# Side-chain requirements of a minibinder against a gammaproteobacterial glutaredoxin

## The starting design and its site

The starting design is an 81-residue minibinder that lays its third helix across a surface of loops and helices on a glutaredoxin from Gammaproteobacteria.

Target sequence: MKKVTIYSTRICPYCVRAKNFFDKKEIPYEDIMVDQDPEQLQTMMEKSQRQSVPQIFIGDYHVGGFDDLIEHDMDGKLEDLLKD

Starting binder sequence: SKFIKRLAKVIREVIKNIDELSKEEIEKIFKKAKENANEDEKEMINKVLETFKFLKENEDKFGDFLIKEFREFLKELEKLQ

Backbone model:
């Protein structure tokens, strides 16, 4: 199973929703809180080309934010993305 | 709740005055807010405080991003009132 990474902050409501989504599906994820580390915030912006949280990655694939996550799930794309 | 209302009010005032407030002044504001707070309330205050401290430490580069994040958080708090 590919690694899920969530870039988040301590005060982000949609980040909580994204984590709940993966928790309900029993999919493990790494939580990177960017409001603790300016280098990680810079990395998120460079990797995603976005200036918002959450930013969600499955392996090297950039899913996007929470709305993008839900759209990928509704389109049936997440299971194939998670496969090694 | 009365705590959520007060926290939202303090966050609004800090954002309004963010350019004039130092990190130390922000720390004093939230230290005072903790004096009568229970442990769960202190935890929430601490998250807010630490993110404001991160904002002041990185204001030139990430200030706009963090202000936007606080505005989204404030919207969530106002839904809980």
């Amino acid at each position: 199973m590919k690694k899920v990474t969530i870039y988040s902050t301590r005060i982000c409501p949609y980040c909580v929703r994204a984590k709940n989504f993966f928790d309900k599906k029993e999919i493990p994820y790494e939580d990177i809180m960017v409001d603790q580390d300016p280098e990680q915030l810079q990395t998120m912006m460079e990797k995603s080309q976005r200036q918002s949280v959450p930013q969600i990655f499955i392996g090297d694939y950039h899913v996007g934010g929470f709305d993008d996550l839900i759209e990928h799930d509704m389109d049936g794309k997440l299971e194939d993305l998670l496969k090694d | 709740s009365k705590f959520i209302k007060r926290l939202a009010k303090v966050i609004r005032e800090v954002i309004k005055n963010i350019d004039e407030l130092s990190k130390e002044e922000i720390e004093k504001i939230f230290k005072k807010a903790k004096e009568n707070a229970n442990e769960d309330e202190k935890e929430m205050i601490n998250k807010v405080l630490e993110t404001f401290k991160f904002l002041k430490e990185n204001e030139d580069k990430f200030g706009d991003f963090l202000i936007k994040e606080f505005r989204e958080f404030l919207k969530e708090l106002e839904k809980l009132q």

At one end of the interface, binder Lys47 and Glu50 rest against target Arg10, while binder Thr51 meets target Ile11 and Asp35. Binder Phe54, Phe62 and Phe65 cover the surface around target Leu41. Further along, binder Glu69 touches target Val53, binder Phe70 and Phe73 lean on target Ile11, and binder Glu76 and Lys79 lie near target Arg17.

All structures and effects are computed, not measured, with each outcome reflecting how a predicted interface is rated. Each design is compared with the template, the best sequence up to that point, and every mutation is in the binder.

## Around target Gln42 and Met45

The first design, p.Lys61His, gives a predicted loss. Binder Lys61 forms a hydrogen bond with target Gln42, whereas histidine has no consistent partner. The shorter, stiffer side chain probably cannot span the gap, and the starting design remains the template.

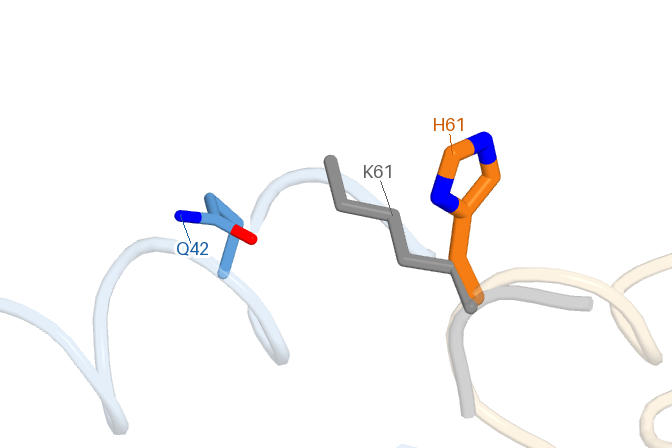
The p.Lys61His mutation, with the old side chain in gray, the new one in orange and target Gln42 in blue. The close-ups each come from a single predicted structure, whose polar contacts are dashed; the text follows the consensus of the predictions, so the two can differ.

With p.Phe65Ile, the result is a predicted loss. The phenylalanine ring nestles among target Thr9, Val34, Leu41, Met45, Gln51, Ser52 and Val53, of which isoleucine reaches only Met45 and Gln51. Binder Glu69 acquires a hydrogen bond to the backbone of target Val53, but this does not compensate. Hydrophobicity without the ring's shape appears insufficient, and Phe65 is kept.

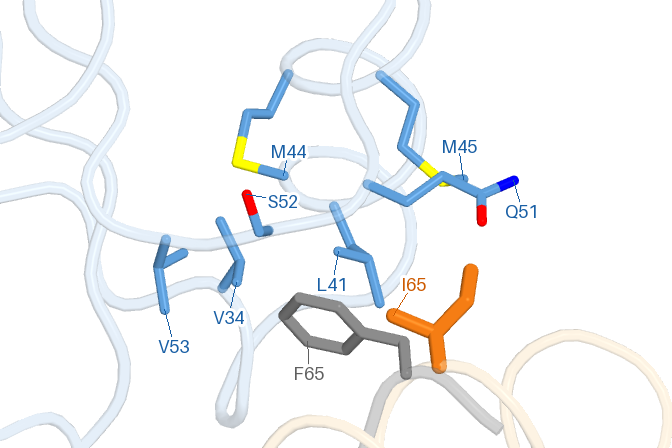
The p.Phe65Ile mutation among target residues including Leu41, Met45, Gln51 and Val53.

## The target loops bearing Arg10 and Asp35

The mutation p.Lys47Arg produces a predicted gain. Like lysine, arginine lies against target Arg10, but it also donates a hydrogen bond to that residue's backbone. Its longer reach and guanidinium group may suit this loop despite the shared positive charge, although the new bond need not be the cause. This design becomes the template.

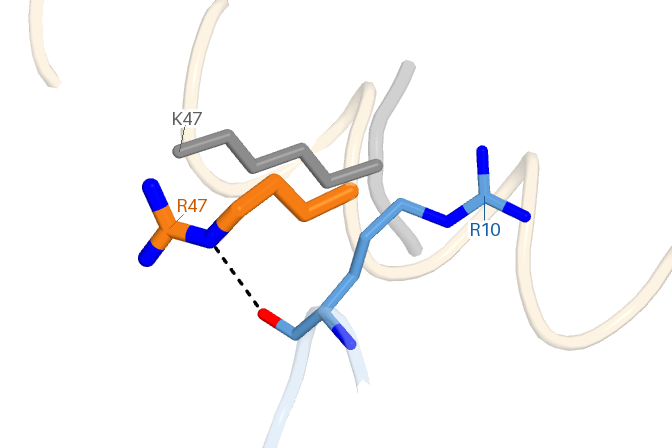
The p.Lys47Arg mutation beside target Arg10.

A predicted loss follows p.Thr51Tyr. Threonine fits against target Ile11 and Asp35 and hydrogen-bonds to the latter. Tyrosine still touches both and extends to target Thr9, but the hydrogen bond disappears. Elsewhere, binder Phe65 exchanges target Thr9 for Met44, and binder Lys61 loses its bond to target Gln42. The bulky ring seems to misplace the hydroxyl and disturb the wider fit, so Thr51 stays.

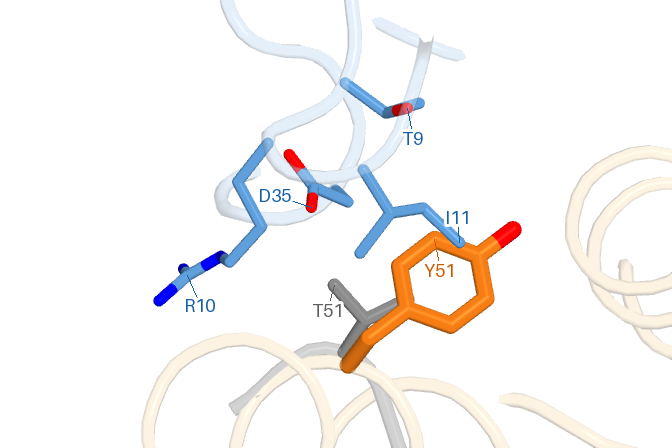
The p.Thr51Tyr mutation with target Thr9, Arg10, Ile11 and Asp35.

The design carrying p.Glu50Gly yields a predicted gain. Glutamate's packing against target Arg10 gives way to a hydrogen bond between that arginine and the binder backbone. Binder Phe54 also recovers the contact with target Leu41 seen in the starting design. Glycine usually destabilizes a helix, but removing the side chain may here let the target approach the main chain. The template now carries Arg47 and Gly50.

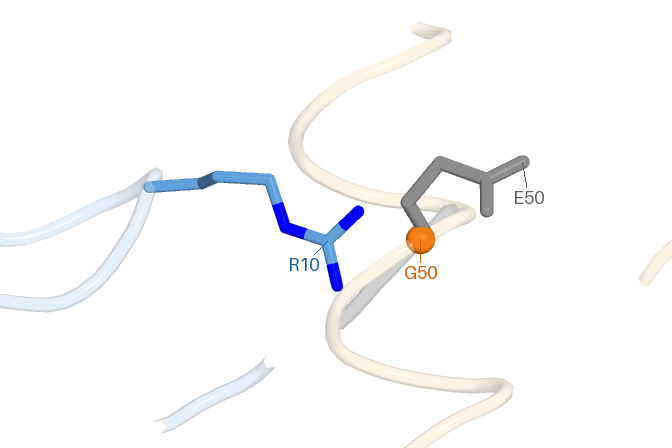
The p.Glu50Gly mutation next to target Arg10.

Introducing p.Phe54Tyr causes a large predicted loss. Phenylalanine lies along target Asp35, Gln36, Asp37, Pro38 and Leu41, but the tyrosine design cannot be placed reliably on the target, leaving no new contacts to interpret. One possibility is that the site has no room for the added hydroxyl. The template is unchanged.

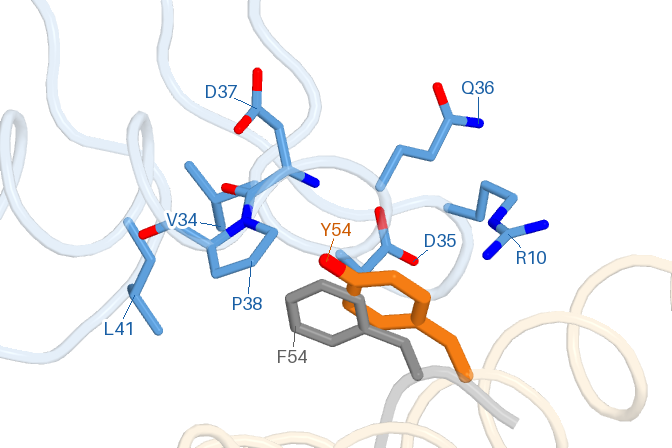
The p.Phe54Tyr mutation with target residues including Asp35, Gln36, Asp37, Pro38 and Leu41.

The mutation p.Arg47Gln leaves the prediction essentially unchanged. Glutamine stays against target Arg10 without the backbone hydrogen bond, and binder Phe73 picks up a contact with target Pro13. The bond from Arg47 thus appears dispensable, at least once Gly50 engages the same target residue. With no advantage to glutamine, Arg47 is retained.

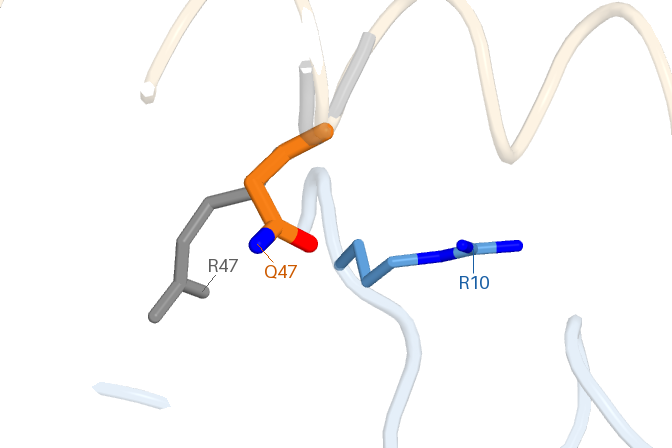
The p.Arg47Gln mutation alongside target Arg10.

## From target Pro13 to the Gln51 loop

For p.Glu76Ser, the predicted effect is neutral. Serine preserves the contact with target Pro13 but gives up glutamate's salt bridge to target Arg17. That ion pair probably contributes little, as is common at the rim of an interface, where water competes for charged groups. The template keeps Glu76.

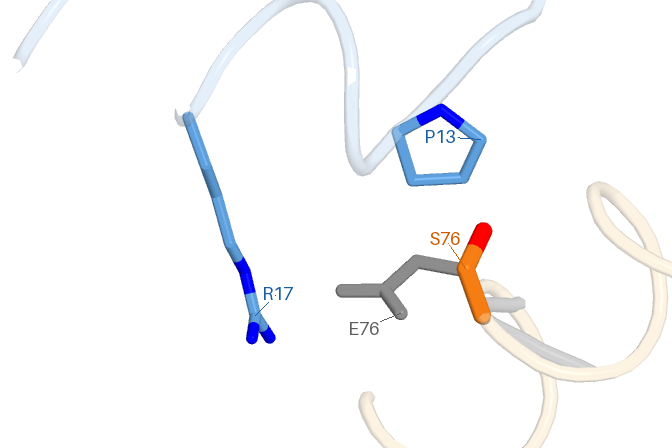
The p.Glu76Ser mutation near target Pro13 and Arg17.

A large predicted loss accompanies p.Phe73Arg. In the template, the ring makes a hydrophobic contact with target Ile11; with arginine, no dependable arrangement of the complex emerges. A charged group is plausibly a poor partner for this nonpolar side chain, and the mutation is discarded.

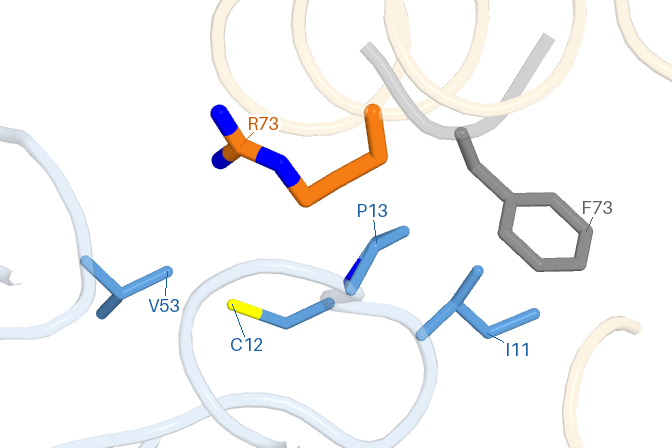
The p.Phe73Arg mutation with target Ile11, Cys12, Pro13 and Val53.

The p.Phe65Arg design suffers a large predicted loss. It removes the ring seated among target Val34, Leu41, Met45 and Val53, and the binder's position becomes uncertain. The likely difficulty is the cost of burying a charge in largely nonpolar surroundings, although no reliable contacts are available to confirm this. Phe65 remains.

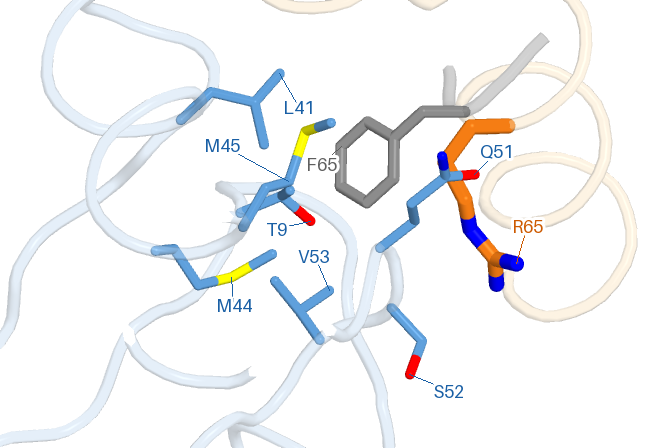
The p.Phe65Arg mutation amid target residues including Thr9, Leu41, Met45 and Val53.

Neither a predicted gain nor a loss comes of p.Lys68Arg. Lysine only grazes target Gln51 and Ser52, while arginine forms a hydrogen bond to the backbone of Gln51. The bond may merely repay the cost of ordering a flexible side chain and displacing water. The mutation is not carried forward.

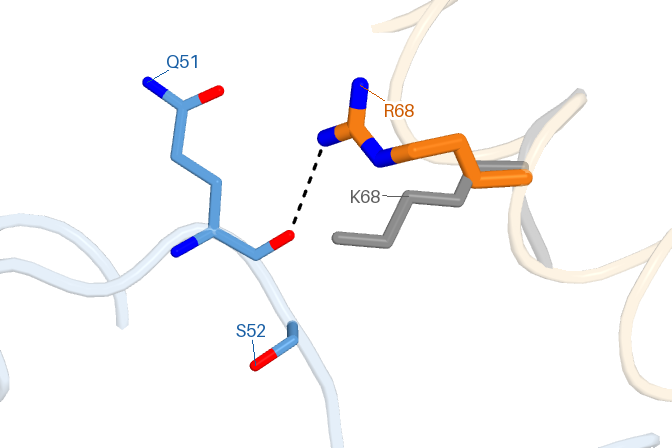
The p.Lys68Arg mutation beside target Gln51 and Ser52.

## The surface around target Leu41 and its flanks

The mutation p.Phe54His leads to a large predicted loss. Histidine hydrogen-bonds to target Arg10 and the backbone of Asp35, and still touches Asp35 and Gln36, but it abandons Asp37, Pro38 and Leu41. Binder Phe62 leaves target Gln42 and Met45 for Asp35, which also gains binder Leu66 and loses its packing with binder Thr51. Binder Lys61 now meets target Pro38. These changes suggest that the smaller, polar ring shifts the helix into a poorer position, and Phe54 is kept.

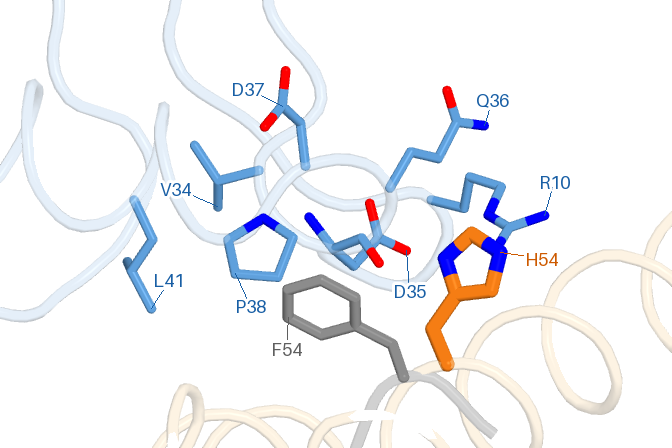
The p.Phe54His mutation with target residues including Arg10, Asp35, Gln36, Pro38 and Leu41.

With p.Phe65Tyr, the design shows a large predicted loss. Tyrosine retains target Leu41, Met45 and Gln51 but no longer reaches Thr9, Val34, Ser52 or Val53. Binder Phe62 also parts from target Gln42, and binder Glu69 from target Val53. The hydroxyl probably prevents the ring from seating fully. Together with the isoleucine and arginine designs, this points to a pocket selective for both shape and nonpolar character, and the template stands.

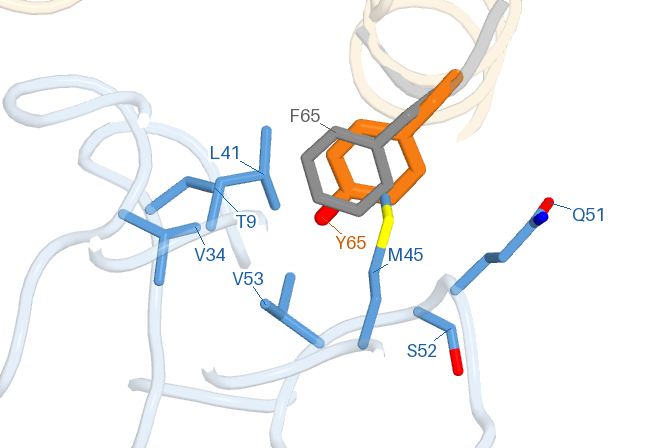
The p.Phe65Tyr mutation among target Thr9, Val34, Leu41, Met45, Gln51, Ser52 and Val53.

The prediction holds level for p.Glu72Ile. Glutamate makes only a glancing contact with target Pro13, and isoleucine makes none that persists. The position seems too peripheral for the exchange of a charge for a hydrophobic group to matter, and Glu72 stays.

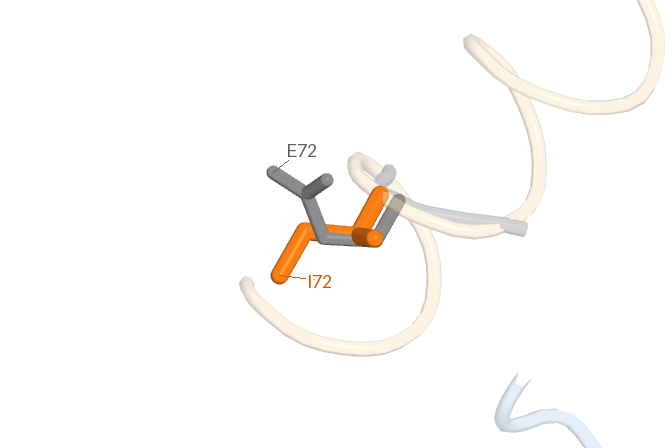
The p.Glu72Ile mutation, with no target residue near enough to be drawn.

A predicted loss results from p.Phe62Glu. Phenylalanine covers target Pro38, Leu41, Gln42 and Met45, whereas glutamate reaches only Pro38 and Leu41. Binder Phe54 also loses target Leu41, and binder Phe65 loses target Met45. The carboxylate appears ill suited to this mostly nonpolar helix face, where the ring may also help seat its aromatic neighbours. Phe62 is retained.

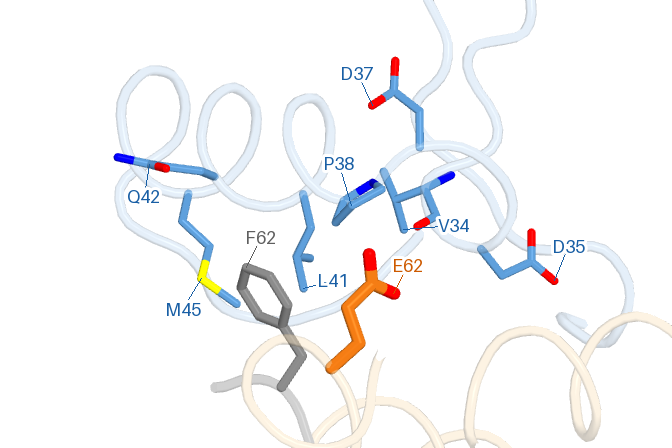
The p.Phe62Glu mutation with target residues including Pro38, Leu41, Gln42 and Met45.

The p.Thr51Asn design incurs a large predicted loss. Threonine offers a methyl group suited to target Ile11 and a hydroxyl suited to target Asp35. The asparagine design has no trustworthy placement, so contacts cannot explain the size of the effect. Since tyrosine is also disfavored, the site probably depends on threonine's compact geometry as well as its ability to hydrogen-bond. Thr51 is kept.

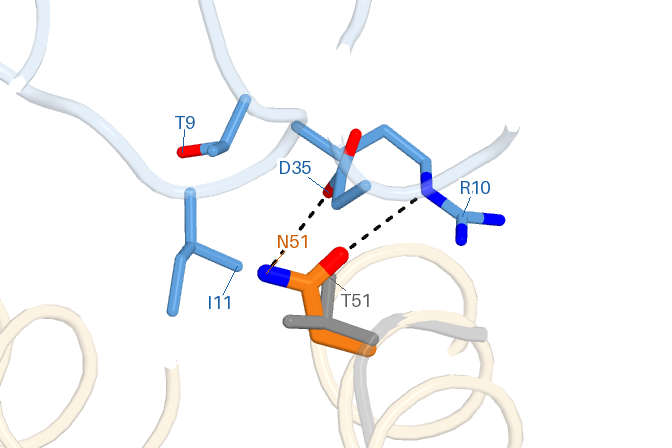
The p.Thr51Asn mutation beside target Thr9, Arg10, Ile11 and Asp35.

## The interface as a whole

The best design combines p.Lys47Arg and p.Glu50Gly. It shows a large predicted gain over the starting design, and its interface is modelled with confidence.

Final binder sequence: SKFIKRLAKVIREVIKNIDELSKEEIEKIFKKAKENANEDEKEMINRVLGTFKFLKENEDKFGDFLIKEFREFLKELEKLQ

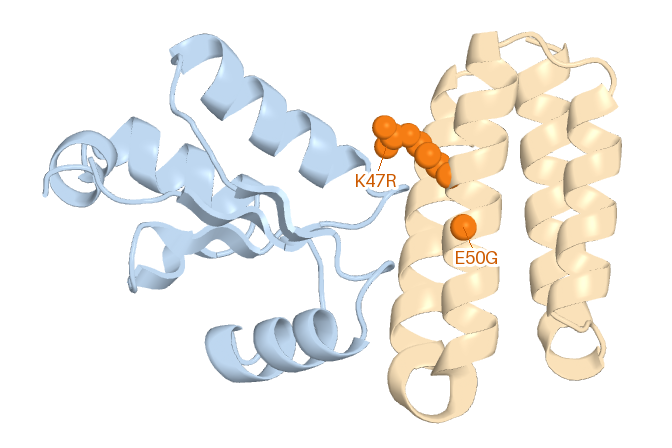
The final complex, with the target in pale blue, the binder in pale orange and the changes at binder positions 47 and 50 as orange spheres.

The predictions favor an interface carried by phenylalanines at binder positions 54, 62 and 65, around target Leu41, and at position 73, against target Ile11. They also favor threonine at position 51, where it can both touch target Ile11 and hydrogen-bond to target Asp35. Facing target Arg10, glycine is preferred to glutamate at position 50 and arginine to lysine at position 47, with glutamine serving about as well as arginine once Gly50 is present.

Binder positions 68, 72 and 76 tolerate the substitutions tried. Lysine is preferred to histidine at position 61, although its hydrogen bond is not among the final contacts. The predictions argue against a charge at positions 62, 65 or 73, an added hydroxyl or a smaller side chain at 54 or 65, and tyrosine or asparagine at 51. On this target, they favor preserving close nonpolar packing over adding hydrogen bonds at its expense.